# Side-chain replacements in a nanobody against a surface-adhesin protein E-like domain

The surface covered by the nanobody comprised several β-strands, their neighbouring loops and a short helical segment. It belonged to a surface-adhesin protein E-like domain-containing protein from Gemmatimonadota. All structures and outcomes described here were computational predictions, and none was tested experimentally.

Target sequence, possibly a single domain: MRAHHLLALLPLLAGASASAQTKGKSTAQPRWLEIGKTVVGNPVYLDRRTMTTKGGIITATLRVAFVKPVRTARGELTSSRTIIMVDCAKRELAVKENWYYHDEKANRVYEHKVVGQPGFAKAFEGSMQGVAVAHLCAR

Starting nanobody: QVQLVESGGGLVQPGGSLRLSCAASRSISGIAAIGWYRQAPGKERESVASHRRGKPPKYADSVKGRFTISRDNAKNTVYLQMNSLKPEDTAVYYCTTLDSLIAFQSWGQGTQVTVSS

Residues were numbered sequentially along each chain rather than by an antibody scheme. At the start, binder Ala33, Thr96, Leu98 and Gln105 gathered around target Phe124. Binder residues 102 to 104, in the third complementarity-determining region (CDR3), lay against a patch that included target Phe66, Tyr100 and Met128.

## Step 1: Isoleucine 102 to threonine

Changing isoleucine 102 to threonine greatly raised the predicted affinity, and this variant became the working design. Both side chains rested against target Phe66 and Tyr100, while binder Gln1 gained a hydrogen bond to target Asn98 and contact with Lys113. Threonine keeps the branched shape but is smaller and more polar, which may have suited the site, although the contacts did not explain so large a gain.

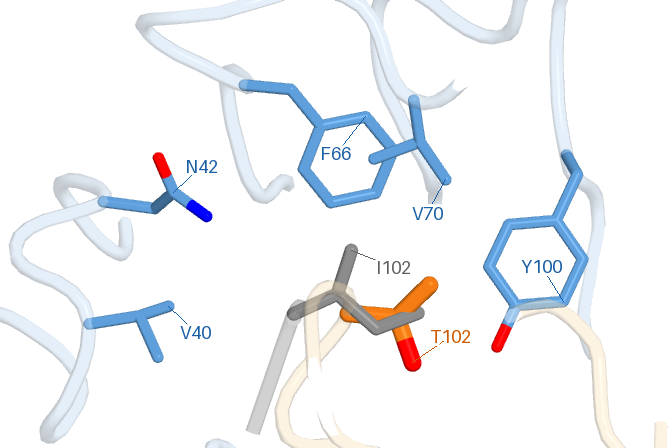
Isoleucine 102 to threonine near target Phe66 and Tyr100, with the old side chain gray, the new one orange and target residues blue. Here and below, any dashes link polar atoms that lie close in one sampled model; the description keeps to bonds found in a majority of the models.

## Step 2: Threonine 97 to phenylalanine and alanine 103 to tyrosine

The variant with threonine 97 to phenylalanine and alanine 103 to tyrosine was predicted to bind worse and was dropped. CDR3 residue 97 only grazed target Phe124 in either form. Tyr103 kept alanine's backbone hydrogen bond with target Met128 and contact with Thr38, and also reached Val39, Val40 and Ser127. Several contacts outside CDR3 were exchanged, suggesting that the added bulk required adjustments elsewhere.

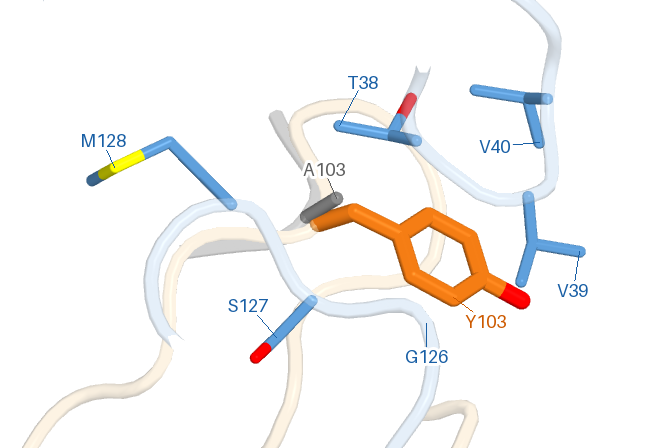
Alanine 103 to tyrosine near target Thr38, Val39, Val40 and Met128.

## Step 3: Leucine 98 to threonine and leucine 101 to arginine

When leucine 98 to threonine and leucine 101 to arginine were introduced into CDR3, the prediction was impaired binding, and neither was kept. Leu98 had touched target Phe124 and Ser127, whereas threonine reached only Ser127. Arg101 preserved leucine's contacts with target Asn42 and Val70 and added a hydrogen bond to the Arg71 backbone. Reduced nonpolar cover on Phe124 may have outweighed that bond, but the replacements were not tested separately.

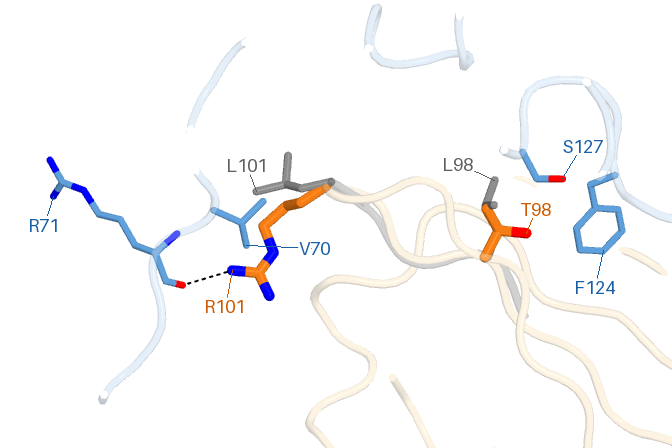
Leucine 98 to threonine and leucine 101 to arginine near target Val70, Arg71, Phe124 and Ser127.

## Step 4: Alanine 32 to leucine and phenylalanine 104 to leucine

Relative to the working design, alanine 32 to leucine with phenylalanine 104 to leucine gave a better predicted binder, and both were carried forward. In CDR1, Leu32 brushed target Val39, where alanine had made no lasting contact. Residue 104 stayed against target Met128 but exchanged Val95 and Asn98 for Val64, Phe66 and Tyr100. The backbone of binder Thr102 also gained a hydrogen bond to target Asn42. Leucine may have fitted this hydrophobic patch better than a flat ring, though neither replacement could be credited alone.

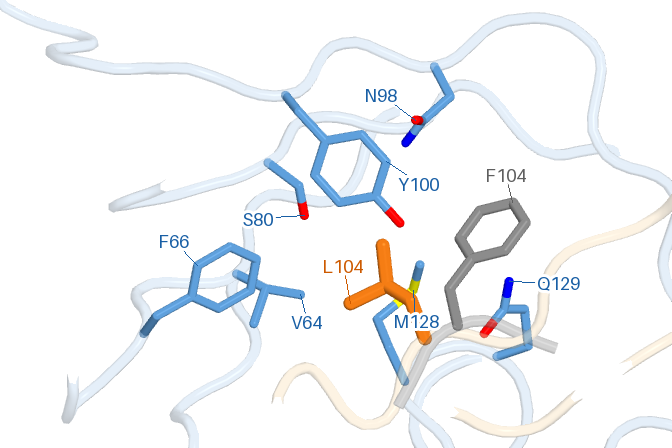
Phenylalanine 104 to leucine near target Val64, Phe66, Tyr100 and Met128.

## Step 5: Threonine 96 to tryptophan and serine 100 to tyrosine

The variant combining threonine 96 to tryptophan and serine 100 to tyrosine was predicted to perform far worse than the working design and was discarded. Within CDR3, residue 96 still lay against target Phe124, and residue 100 still scarcely reached Val40. The nanobody shifted, however, separating binder Ala33 from Phe124 and breaking the salt bridge between binder Glu44 and target Lys90. One or both large rings probably could not be accommodated in the earlier position.

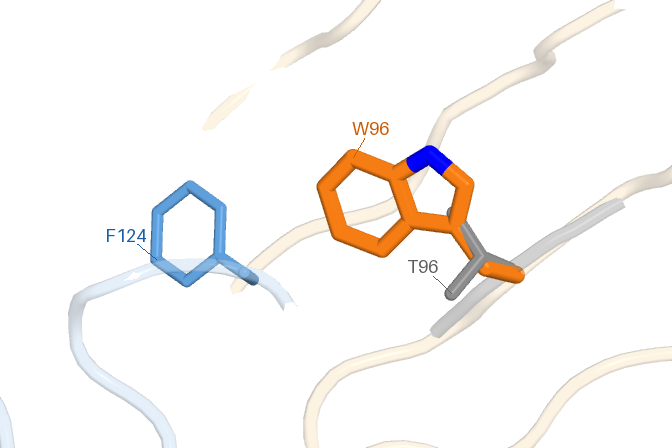
Threonine 96 to tryptophan beside target Phe124, with the earlier binder superimposed on the variant.

## Step 6: Isoleucine 31 to phenylalanine and alanine 103 to glycine

Introducing isoleucine 31 to phenylalanine and alanine 103 to glycine raised the computed affinity, and both entered the working design. CDR1 residue 31 had no persistent target contact before or after. Gly103 gave up the contact with target Thr38 but kept the backbone hydrogen bond with Met128, and framework Arg45 came to rest against target Ala121. Glycine's flexibility may have eased the backbone pairing, although an indirect contribution from Phe31 could not be excluded.

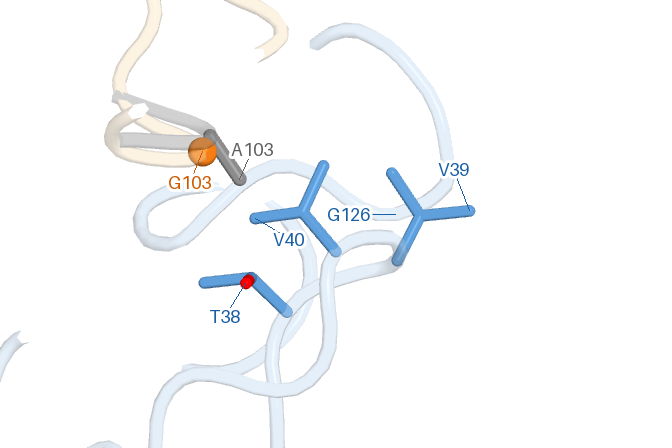
Alanine 103 to glycine near target Thr38, Val39, Val40 and Gly126.

## Step 7: Threonine 102 to tyrosine

The threonine 102 to tyrosine variant was predicted to bind far worse, so threonine stayed. Tyrosine retained the backbone hydrogen bond to target Asn42 and the contact with Phe66, and extended to Val70 and Leu77. Neighbouring binder Leu101, however, lost its own backbone bond to Asn42. Together with the first step, this suggested that larger side chains fitted poorly here, even when they touched more of the target.

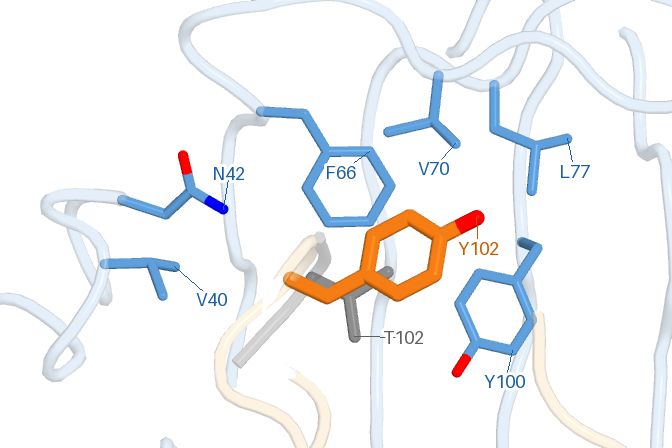
Threonine 102 to tyrosine near target Asn42, Phe66, Val70 and Leu77.

## Step 8: Glycine 103 to aspartate and glutamine 105 to glutamate

With glycine 103 to aspartate and glutamine 105 to glutamate, predicted binding was severely impaired, and the pair was rejected. Gly103 had paired with the target Met128 backbone, while Gln105 had lain against Ala123 and Phe124 and formed hydrogen bonds with the Phe124 backbone and Gln129. The variant could not be placed reliably, so its contacts were unknown. Burying two carboxylates was plausibly costly, and charged glutamate cannot donate a hydrogen bond as glutamine's amide does.

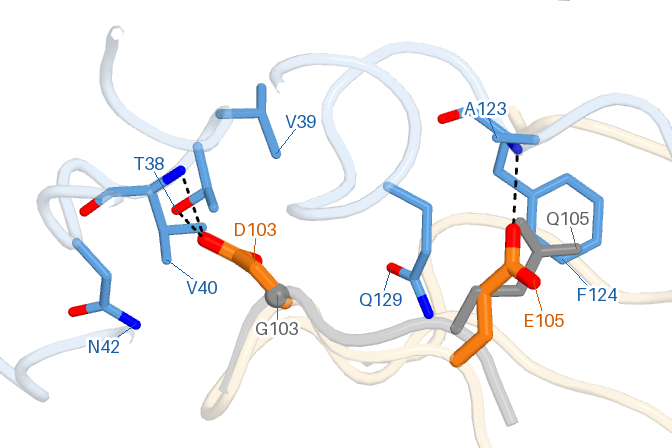
Glycine 103 to aspartate and glutamine 105 to glutamate, with target Thr38, Ala123, Phe124 and Gln129.

## Step 9: Leucine 101 to lysine and leucine 104 to lysine

Compared with the working design, leucine 101 to lysine with leucine 104 to lysine made a much poorer predicted binder, and both leucines were retained. Leu101 had covered target Val70, and Leu104 had sat among Val64, Tyr100 and Met128. No dependable arrangement of the complex emerged for the variant. Charged groups probably suited these largely nonpolar surfaces poorly, though each lysine's share was unresolved.

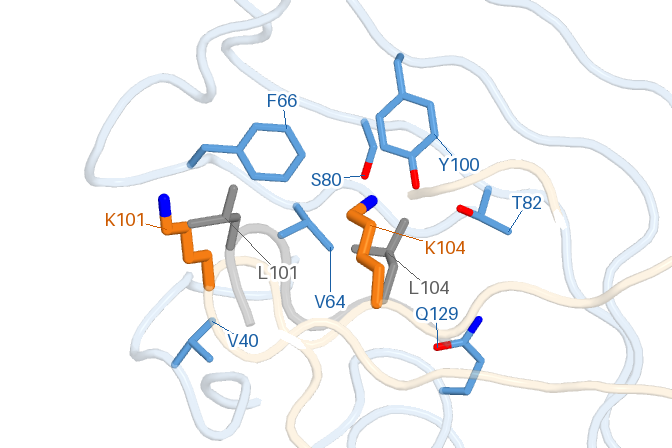
Leucine 101 to lysine and leucine 104 to lysine, overlaid on the earlier complex near target Val64, Phe66 and Tyr100.

## Step 10: Leucine 32 to methionine and threonine 97 to leucine

The variant carrying leucine 32 to methionine and threonine 97 to leucine was predicted to perform on par with the working design, which was left unchanged. Met32 lay more fully against target Val39 than leucine had, while residue 97 remained at the fringe of Phe124. Both positions seemed peripheral enough to tolerate these side chains.

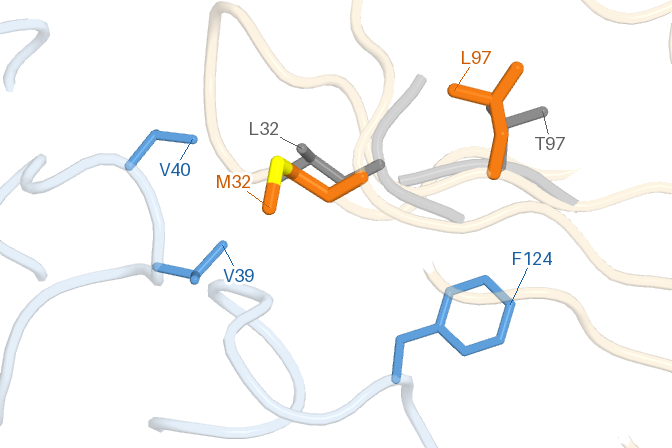
Leucine 32 to methionine and threonine 97 to leucine near target Val39, Val40 and Phe124.

## Step 11: Leucine 98 to glutamate

Changing leucine 98 to glutamate lowered the modelled affinity, and the replacement was not adopted. Glutamate touched target Phe124 and Ser127 just as leucine had. The difference therefore probably lay in chemistry, since a carboxylate is costly to remove from water and is a poor partner for the face of an aromatic ring.

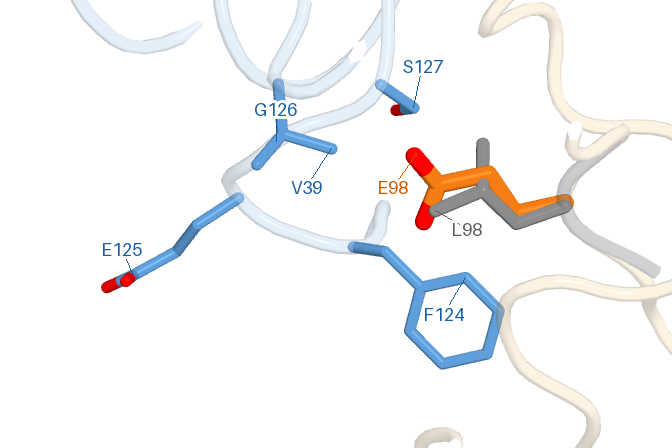
Leucine 98 to glutamate near target Phe124, Glu125 and Ser127.

## Step 12: Isoleucine 34 to valine and lysine 55 to arginine

The variant with isoleucine 34 to valine and lysine 55 to arginine showed no clear gain or loss in predicted binding and was set aside. CDR1 residue 34 skimmed target Phe124 in both forms. In CDR2, Arg55 just reached target Glu125, whereas lysine had made no stable contact. The result was consistent with conservative changes at the interface margin.

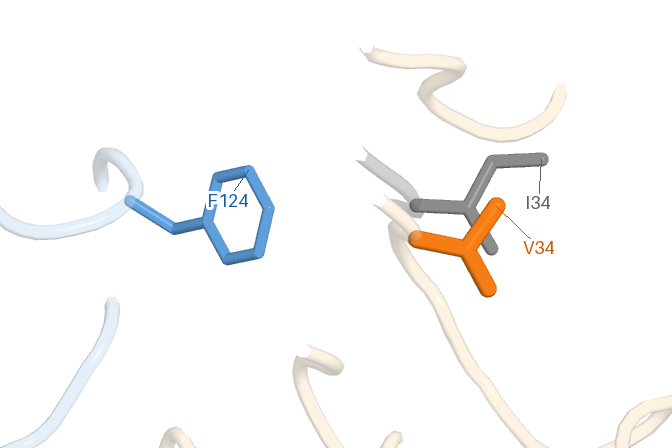
Isoleucine 34 to valine beside target Phe124.

## Step 13: Serine 100 to isoleucine and threonine 102 to glycine

When serine 100 to isoleucine and threonine 102 to glycine were introduced, the prediction was a large loss of binding, and neither was kept. Binder residue 100 remained in marginal contact with target Val40. Gly102 lost the hydrogen bond to target Asn42 and only grazed Thr38, Phe66 and Met128. The nanobody shifted, and framework Tyr37 parted from target Ala121 and Lys122. Position 102 may have needed a side chain to seat the loop, although Ile100 could also have contributed.

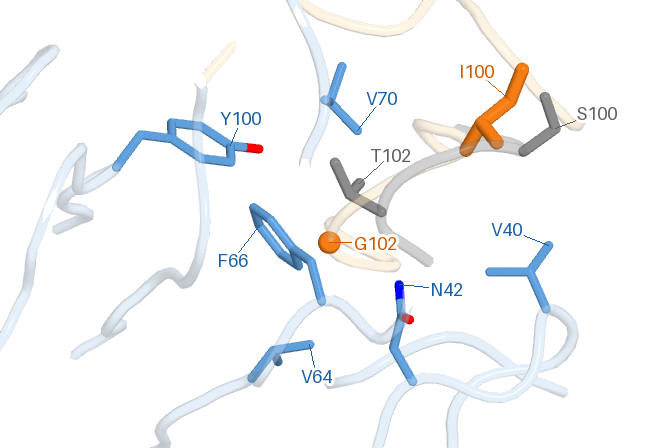
Serine 100 to isoleucine and threonine 102 to glycine near target Val40, Asn42 and Phe66.

## Step 14: Leucine 98 to tyrosine and glutamine 105 to tryptophan

Relative to the working design, leucine 98 to tyrosine with glutamine 105 to tryptophan gave a far poorer predicted binder, which was discarded. Both original residues had flanked target Phe124, but the variant's placement was too uncertain to assign contacts. The larger rings may have crowded Phe124, and tryptophan may have been unable to reproduce glutamine's hydrogen bond to its backbone.

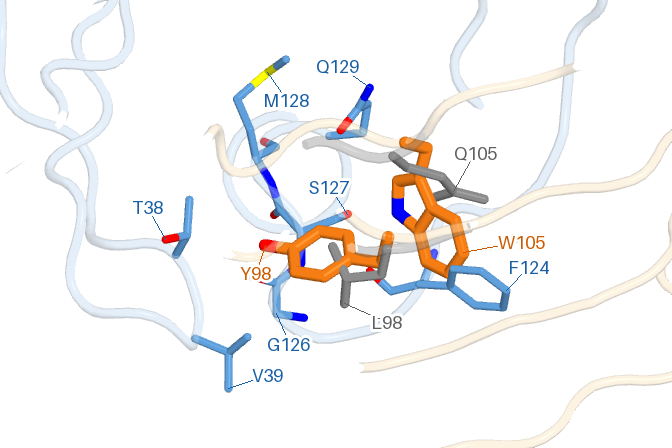
Leucine 98 to tyrosine and glutamine 105 to tryptophan, overlaid on the earlier complex near target Phe124, Ser127 and Gln129.

## Step 15: Alanine 33 to isoleucine and leucine 98 to lysine

The variant combining alanine 33 to isoleucine and leucine 98 to lysine was predicted to perform far worse than the working design and was rejected. Ala33, in CDR1, and Leu98 had both touched target Phe124. The nanobody now adopted a different orientation, in which neither new residue held a contact. Extra bulk, a new charge or both probably disrupted the pocket around that ring.

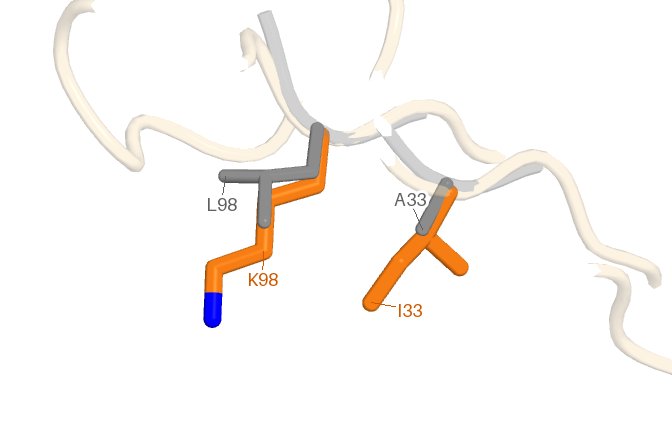
Alanine 33 to isoleucine and leucine 98 to lysine, with the earlier binder superimposed on the variant.

## The resulting design and the target's preferences

The best design was the one reached in step 6, and it was predicted to bind far better than the starting nanobody. It combined isoleucine 31 to phenylalanine, alanine 32 to leucine, isoleucine 102 to threonine, alanine 103 to glycine and phenylalanine 104 to leucine.

Final nanobody: QVQLVESGGGLVQPGGSLRLSCAASRSISGFLAIGWYRQAPGKERESVASHRRGKPPKYADSVKGRFTISRDNAKNTVYLQMNSLKPEDTAVYYCTTLDSLTGLQSWGQGTQVTVSS

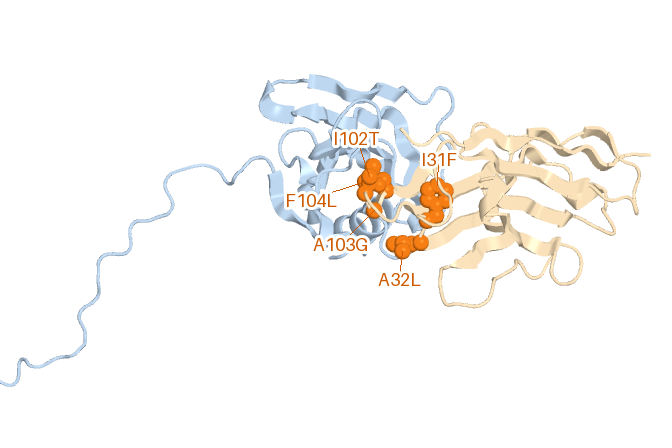
The final complex, with the target pale blue, the binder pale orange and side chains that differ from the start as orange spheres.

The predictions favored an uncharged, closely fitting pocket around target Phe124, formed by small binder residues at 33 and 96, leucine at 98 and a hydrogen-bonding glutamine at 105. Framework Tyr37, Arg45 and Trp107, which were never varied, supported the adjacent target loop around Ala121.

Over target Val64, Phe66, Val70, Tyr100 and Met128, the favored CDR3 carried leucines at 101 and 104, a compact threonine at 102 and glycine at 103, with backbone hydrogen bonds to target Asn42 and Met128. Threonine 102 had the clearest support, because single replacements placed it well above both isoleucine and tyrosine.

The predictions disfavored glutamate at binder position 98 and tyrosine at 102. With the caution due to paired replacements, they also argued against charges at 101 and 103 to 105, large rings at 96, 98, 103 and 105, and removal of the side chain at 102. Additional contacts were not in themselves a sign of better predicted binding.